# Nanobody design against a Halomonas chromatireducens DUF3617 domain-containing protein

Target sequence: MPFRSLLAATVLMLPLTAVAESPNIVPGQWQFTSTTSVEGDMPIPDQTESHQECIVQGDLDDADFQFLEVEEGCELLEHNVSADGVDYKMVCHADGGQADIDGRMDFLGERVEGSVNIQTDSPMGEMTMNTTIEGERLGDC

Starting nanobody, numbered sequentially like the target: EVQLVESGGGVVQPGGSLRLSCVASRISFSFYFMAWYRQTPGNQRDWLATIFQYGGAGYADSVKGRFTVSRDNAKNTVYLQMNSLRPEDTALYYCRDFIFGYWGQGTLVTVSS

Modelled complex:
Amino acid sequence: MPFRSLLAATVLMLPLTAVAESPNIVPGQWQFTSTTSVEGDMPIPDQTESHQECIVQGDLDDADFQFLEVEEGCELLEHNVSADGVDYKMVCHADGGQADIDGRMDFLGERVEGSVNIQTDSPMGEMTMNTTIEGERLGDC
Amino acid sequence: EVQLVESGGGVVQPGGSLRLSCVASRISFSFYFMAWYRQTPGNQRDWLATIFQYGGAGYADSVKGRFTVSRDNAKNTVYLQMNSLRPEDTALYYCRDFIFGYWGQGTLVTVSS
């Protein structure tokens, strides 16, 4: 076998280094549960909510999981996106107030686990908000 | 500037109903939740209800079953539907945003026979 045939096969693999991986999430019917706690000068009881949604493969093929939306008045300081999860840090400003946002989500195939911490400092005082997020695949839609 | 504006307060008879509105001019609801409080003279503001980012709600025992909180995200508006009003519900009603902790100016509800 000529040595040149082996080199041609190797050269054809160069474009593969730029391919982003899909998130490790199995499509199906999902249930998400979030629990939020608030610490500050006027606390509330811990709040829990749940909802279900159907996640289809098209949702996962979209780039939305790889690019975080940034609200007006906010700046994304850093983010890391991979098949196994997302983590990010963001800062938001409004009229002398600042919110520091630290978020993460772990993609575990048929489960997700995540949290969002928000620390605020404003003319209204300091406040800390923590949300924990758990998702579980229930089956096919 | 963050701005919360309550409206819909007024005078009603016992057993009546009112719907309050809270319009948020600059804050997206996607990163926080909103709450309703009320205050009588000489007292601290009392928590009444919280609405979550995705529409779930929590209520204080004193209003559970009579008050309902809801949201229209397209209008940046939170509502408090108050039914079966009692004289004890007479207060200044506030909404609050928990991202920056801002309060509205309040809307007065008076329940009197």
């Amino acid at each position: 076998m000529p040595f040149r045939s082996l080199l041609a096969a190797t050269v054809l693999m160069l474009p593969l280094t730029a391919v982003a991986e899909s998130p490790n999430i199995v499509p199906g019917q999902w249930q998400f549960t979030s629990t939020t706690s608030v610490e500050g000068d006027m606390p509330i009881p811990d709040q829990t909510e749940s909802h279900q949604e159907c996640i289809v493969q098209g949702d996962l093929d979209d780039a939305d999981f790889q690019f975080l939306e940034v609200e007006e008045g906010c700046e994304l300081l850093e983010h890391n996106v991979s098949a196994d999860g997302v983590d990010y840090k963001m800062v938001c400003h409004a009229d002398g107030g600042q919110a520091d946002i630290d978020g993460r989500m772990d993609f575990l195939g048929e489960r997700v686990e995540g949290s969002v911490n928000i620390q605020t400092d404003s003319p209204m005082g300091e406040m800390t908000m923590n949300t924990t997020i758990e998702g579980e695949r229930l089956g096919d839609c | 500037e963050v701005q919360l504006v309550e409206s819909g307060g007024g005078v009603v008879q016992p057993g009546g109903s009112l719907r309050l509105s809270c319009v948020a001019s600059r804050i997206s609801f996607s990163f926080y939740f909103m709450a309703w409080y009320r205050q009588t003279p000489g007292n601290q503001r009392d928590w009444l209800a919280t609405i979550f980012q995705y529409g779930g709600a929590g209520y204080a025992d004193s209003v559970k079953g009579r008050f309902t909180v809801s949201r229209d995200n397209a209008k940046n508006t939170v509502y408090l539907q108050m039914n079966s009003l009692r004289p004890e519900d007479t207060a200044l009603y506030y909404c609050r945003d928990f991202i920056f902790g801002y309060w509205g100016q309040g809307t007065l509800v008076t329940v009197s026979s």

All structures and binding outcomes here are computed predictions, not measurements.

## Design 1: Y54F+G56R

Introducing Y54F+G56R into CDR2 sharply lowered predicted affinity. Binder Y54 had made no stable contact, and G56 had only grazed target E49. The variant could not be placed reliably on the target, so contacts offered no explanation. The starting sequence remained the working design.

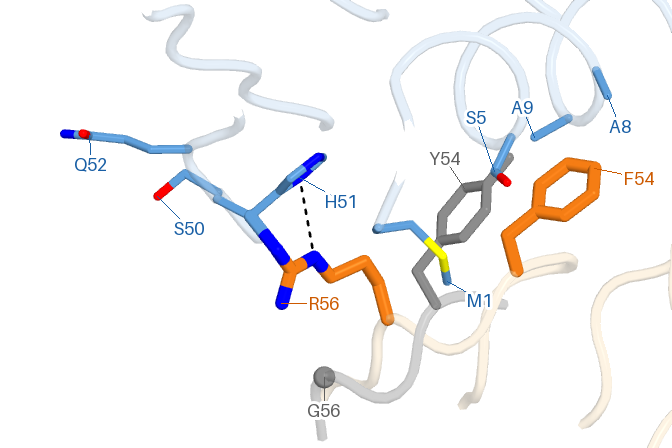
Y54F+G56R near target S5, A8 and H51, with old side chains gray, new ones orange and target residues blue. The close-ups each come from a single predicted structure, whose polar contacts are dashed; the text follows the consensus of the predictions, so the two can differ.

## Design 2: F31I

The F31I variant was predicted to bind more tightly and became the working design. Neither side chain at this CDR1 position contacted the target consistently. Binder Y102 gained packing against target P123, but any benefit from the smaller residue was probably indirect.

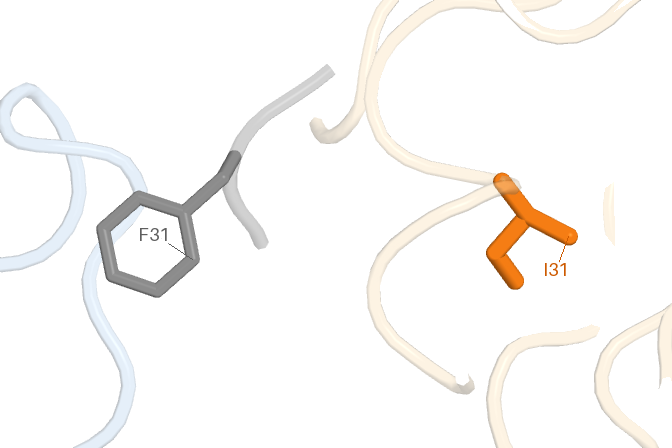
F31I, with the old binder overlaid on the new pose and no target residue close enough to draw.

## Design 3: F98L

With F98L, the modelled grip improved, and the change was kept. In CDR3, phenylalanine had packed against target V38, I44 and M127, whereas leucine only brushed I44, M127 and M129. Binder F100 gained packing against target T120. A smaller hydrophobic residue may have let the loop settle better on this greasy patch.

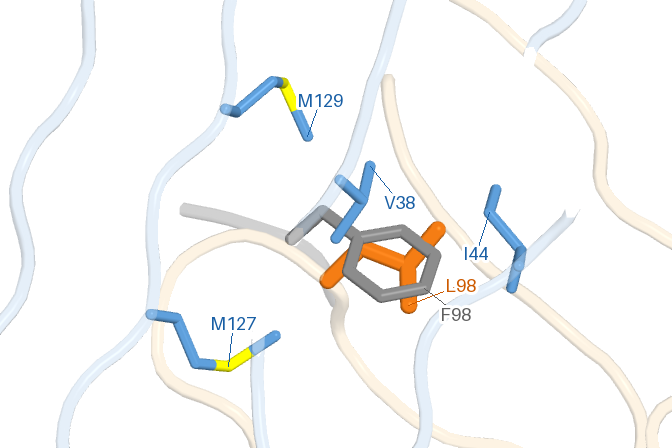
F98L beside target V38, I44, M127 and M129.

## Design 4: F52N+G58N

After F52N+G58N, the binder was predicted to hold the target more tightly, and both CDR2 changes were carried forward. Binder position 52 traded packing on target T36, I44 and Q47 for a hydrogen bond to E49. N58 packed against target Q47, which glycine had only grazed, and hydrogen-bonded to the T48 backbone. Binder T50 also gained a hydrogen bond to Q47. Small amides seemed to suit this polar strand, though their individual contributions were unresolved.

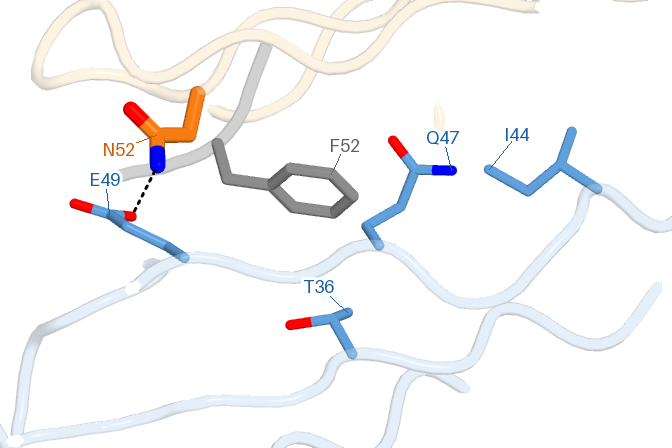
F52N beside target T36, I44, Q47 and E49.

## Design 5: S28W+Y54R

Introducing S28W+Y54R left predicted affinity about the same, and neither change was kept. In CDR1, W28 reached target E71 and the E72 backbone, where serine had no stable contact. Binder R54 gave up tyrosine's contacts with target A8, A9 and M13 for a salt bridge to E49 and packing on H51. Gains and losses may have cancelled.

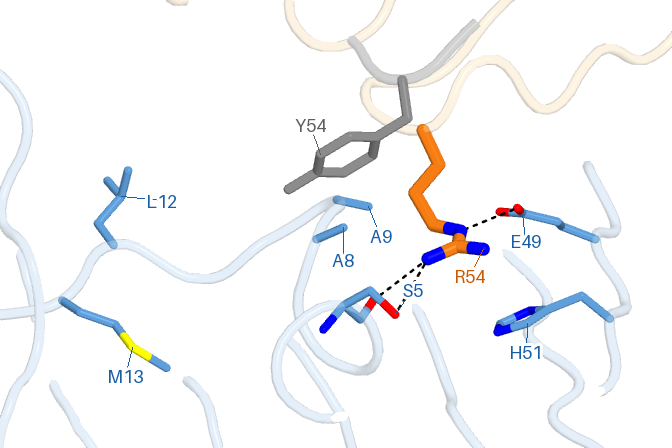
Y54R among target A8, A9, M13, E49 and H51.

## Design 6: L98F+Y102N

The L98F+Y102N variant was predicted to bind far less tightly and was dropped. Binder F98 again packed against target V38, I44 and M127, undoing the favorable change of design 3. At the end of CDR3, N102 hydrogen-bonded to target D95 but lacked tyrosine's packing on M124. Both changes could have contributed.

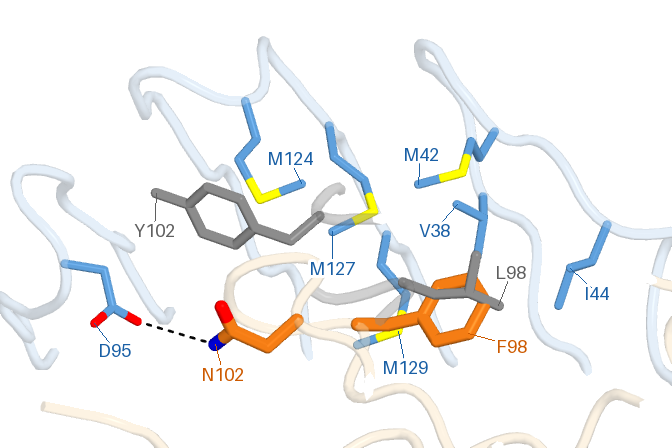
L98F+Y102N near target V38, I44, D95, M124 and M127.

## Design 7: S28N+Y102V

With S28N+Y102V, the computed grip was about the same, and the working design stood. Binder N28 only skimmed target A94. V102 packed against target D95, replacing tyrosine's hydrogen bond to that residue's backbone and its packing on M124. An aromatic ring therefore appeared dispensable here, at least alongside S28N.

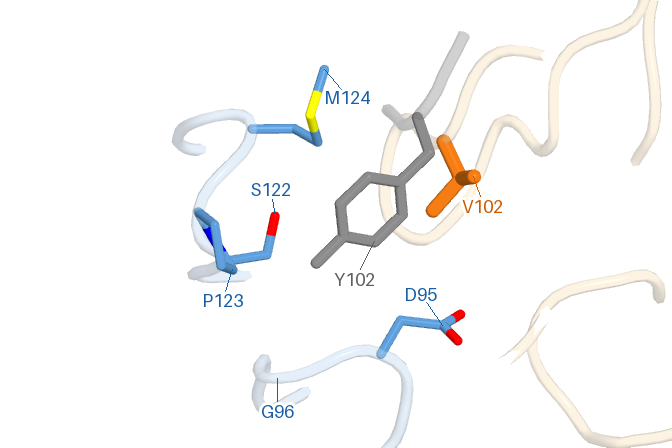
Y102V near target D95, P123 and M124.

## Design 8: Y54F+N58G

After Y54F+N58G, the predicted hold was far looser, and the pair was discarded. The pose shifted, moving binder position 54 from target A8, A9 and M13 to M105 and I133. G58 lost asparagine's hydrogen bond to the target T48 backbone, and binder F33 and T50 lost their contacts with Q47. Weaker anchoring on that strand was a plausible cause, although Y54F had also featured in design 1 and was never tested alone.

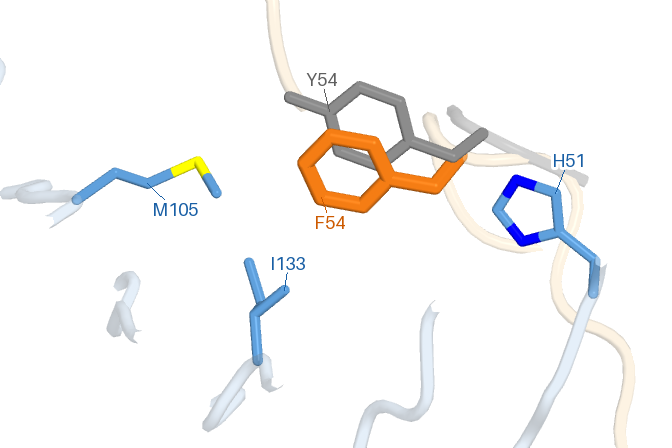
Y54F near target H51, M105 and I133, with the old binder overlaid on the new pose.

## Design 9: S30R

Introducing S30R made little difference to predicted affinity, and it was not adopted here. Neither residue at this CDR1 position touched the target consistently. Binder Y54 gained contacts with target S5 while Q53 lost packing on target V11, with no evident net benefit.

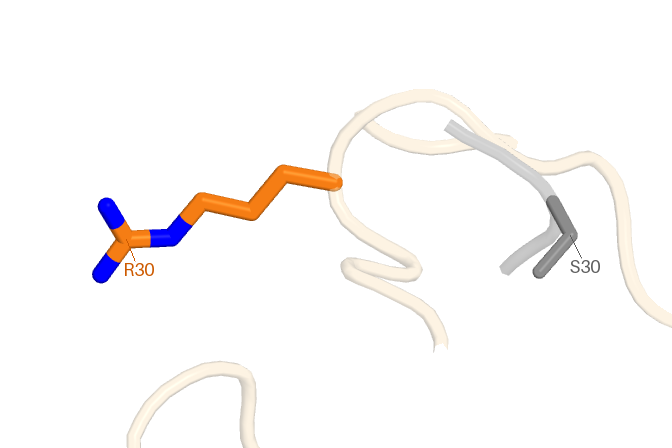
S30R, with the old binder overlaid on the new pose and no target residue close enough to draw.

## Design 10: S30R+F33W

The S30R+F33W variant was predicted to bind more tightly and became the working design. Binder R30 still made no stable contact, while W33 packed against the same target residues as phenylalanine: T36, Q47 and M129. Because S30R alone had been neutral, F33W was the likely source of the gain, perhaps through its broader ring covering this surface more fully. Binder F29 also gained packing on target C74.

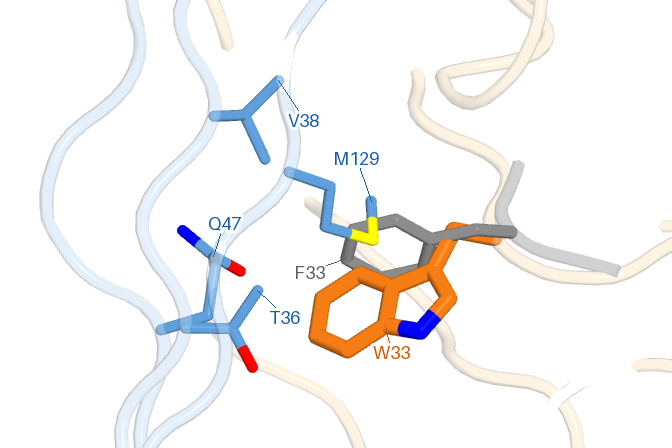
F33W against target T36, V38, Q47 and M129.

## Design 11: I27G+N52I

With I27G+N52I, the modelled grip worsened, so neither change was kept. Binder position 27 had no stable contact before or after. I52 could not form asparagine's hydrogen bond to target E49, a likely cost. Binder F29 also lost packing on target C74 and C92, so glycine may have unsettled CDR1 as well.

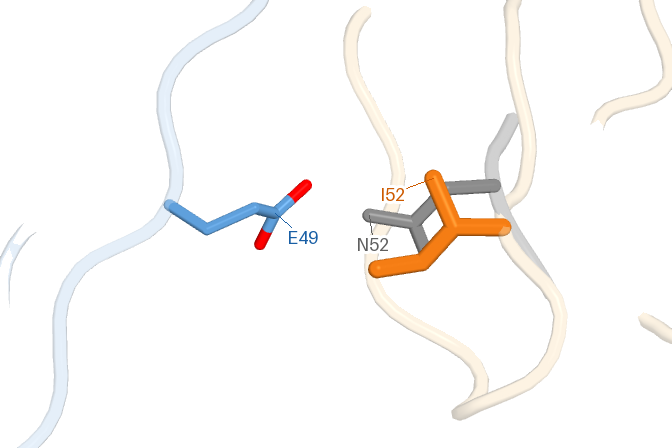
N52I beside target E49.

## Design 12: N52R

After N52R, the binder was predicted to hold on more loosely, and asparagine stayed. Arginine replaced the hydrogen bond to target E49 with a salt bridge and packing, but binder Y54 lost its contacts with target S5. Together with the phenylalanine and isoleucine results, this suggested that compact polarity mattered more here than opposite charge.

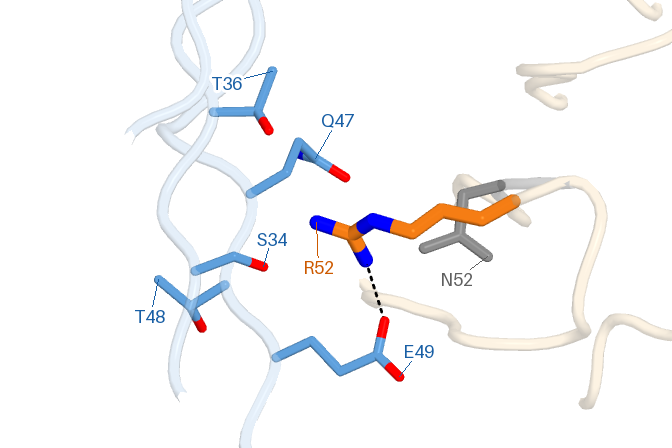
N52R near target T36, Q47 and E49.

## Design 13: R26H

Introducing R26H kept predicted affinity about level, and the working design was unchanged. Arginine in CDR1 had only grazed target D95, and histidine made no stable contact, so there was apparently little to lose.

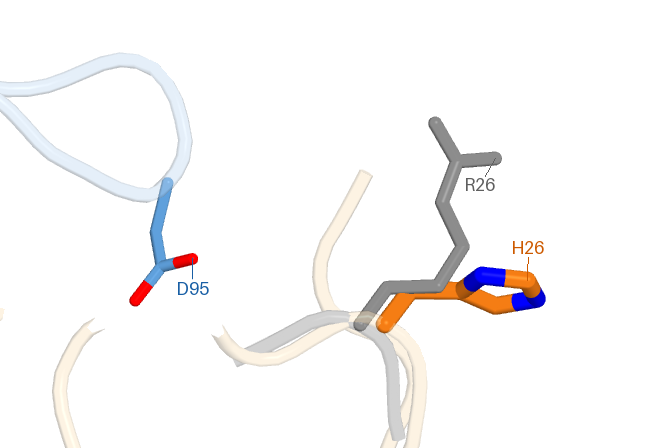
R26H near target D95.

## Design 14: F29Y

The F29Y variant was predicted to bind about as tightly and was not retained. In CDR1, phenylalanine had packed against target E71, C74, C92 and A94, while tyrosine kept only A94. The contacts did not explain why that loss cost so little.

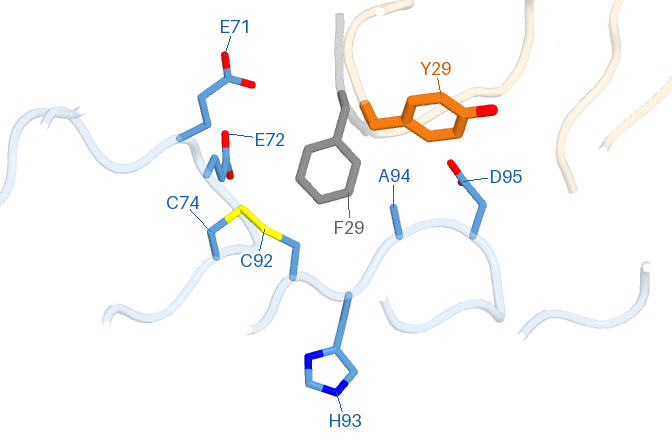
F29Y near target E71, C74, C92 and A94.

## Design 15: N58R

With N58R, the computed grip weakened, and the change was rejected. Arginine still packed on target Q47 and reached P45, but its hydrogen bond went to the backbone of D46 instead of T48. Binder T50 lost its contacts with Q47, as it had with glycine at 58. Asparagine seemed better sized to support this polar network.

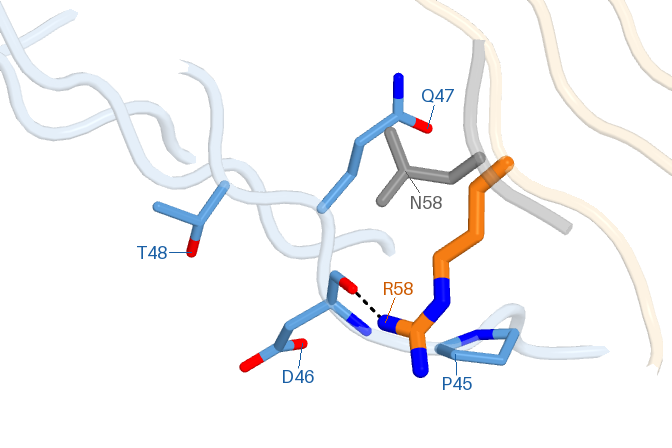
N58R along target P45, D46, Q47 and T48.

## Final design and what the target wants

Design 10 was the best overall, carrying S30R+F31I+F33W+F52N+G58N+F98L. It had a confidently modelled interface and was predicted to bind far better than the start.

Final sequence: EVQLVESGGGVVQPGGSLRLSCVASRISFRIYWMAWYRQTPGNQRDWLATINQYGGANYADSVKGRFTVSRDNAKNTVYLQMNSLRPEDTALYYCRDLIFGYWGQGTLVTVSS

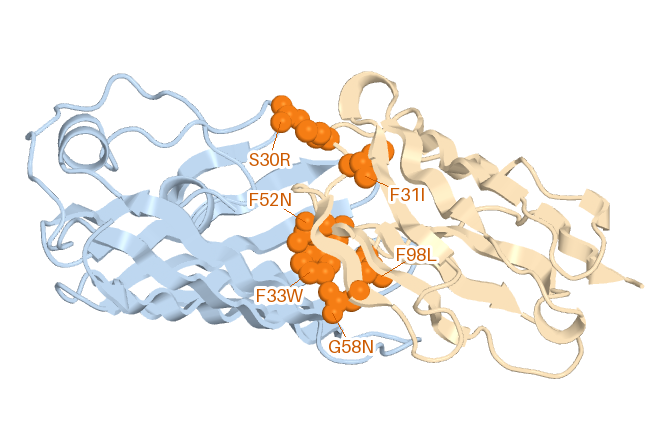
The final complex, with the target pale blue, the binder pale orange and side chains that differ from the start as orange spheres.

The predictions favored short polar side chains along target Q47 to E49, supplied by binder T50, N52 and N58. Beside them, they favored a broad aromatic, W33, over target T36, Q47 and M129. They preferred leucine to phenylalanine at binder position 98, and isoleucine at the noncontacting position 31.

Several unchanged binder residues also carried the modelled interface, though their importance was untested. Y37, W47 and W103 covered the target's hydrophobic loop from M42 to P45, and R96 formed a salt bridge with target D41. Binder I99 and F100 made backbone hydrogen bonds to target T120 and S122, with F100 packing around A94 to A99.

The predictions argued against arginine at binder positions 52 or 58, and against the combinations containing Y54F, N52I or Y102N. Changes at 26, 28, 29 and 30 showed no clear benefit. Overall, they favored side chains sized to their site over simply adding contacts or charge.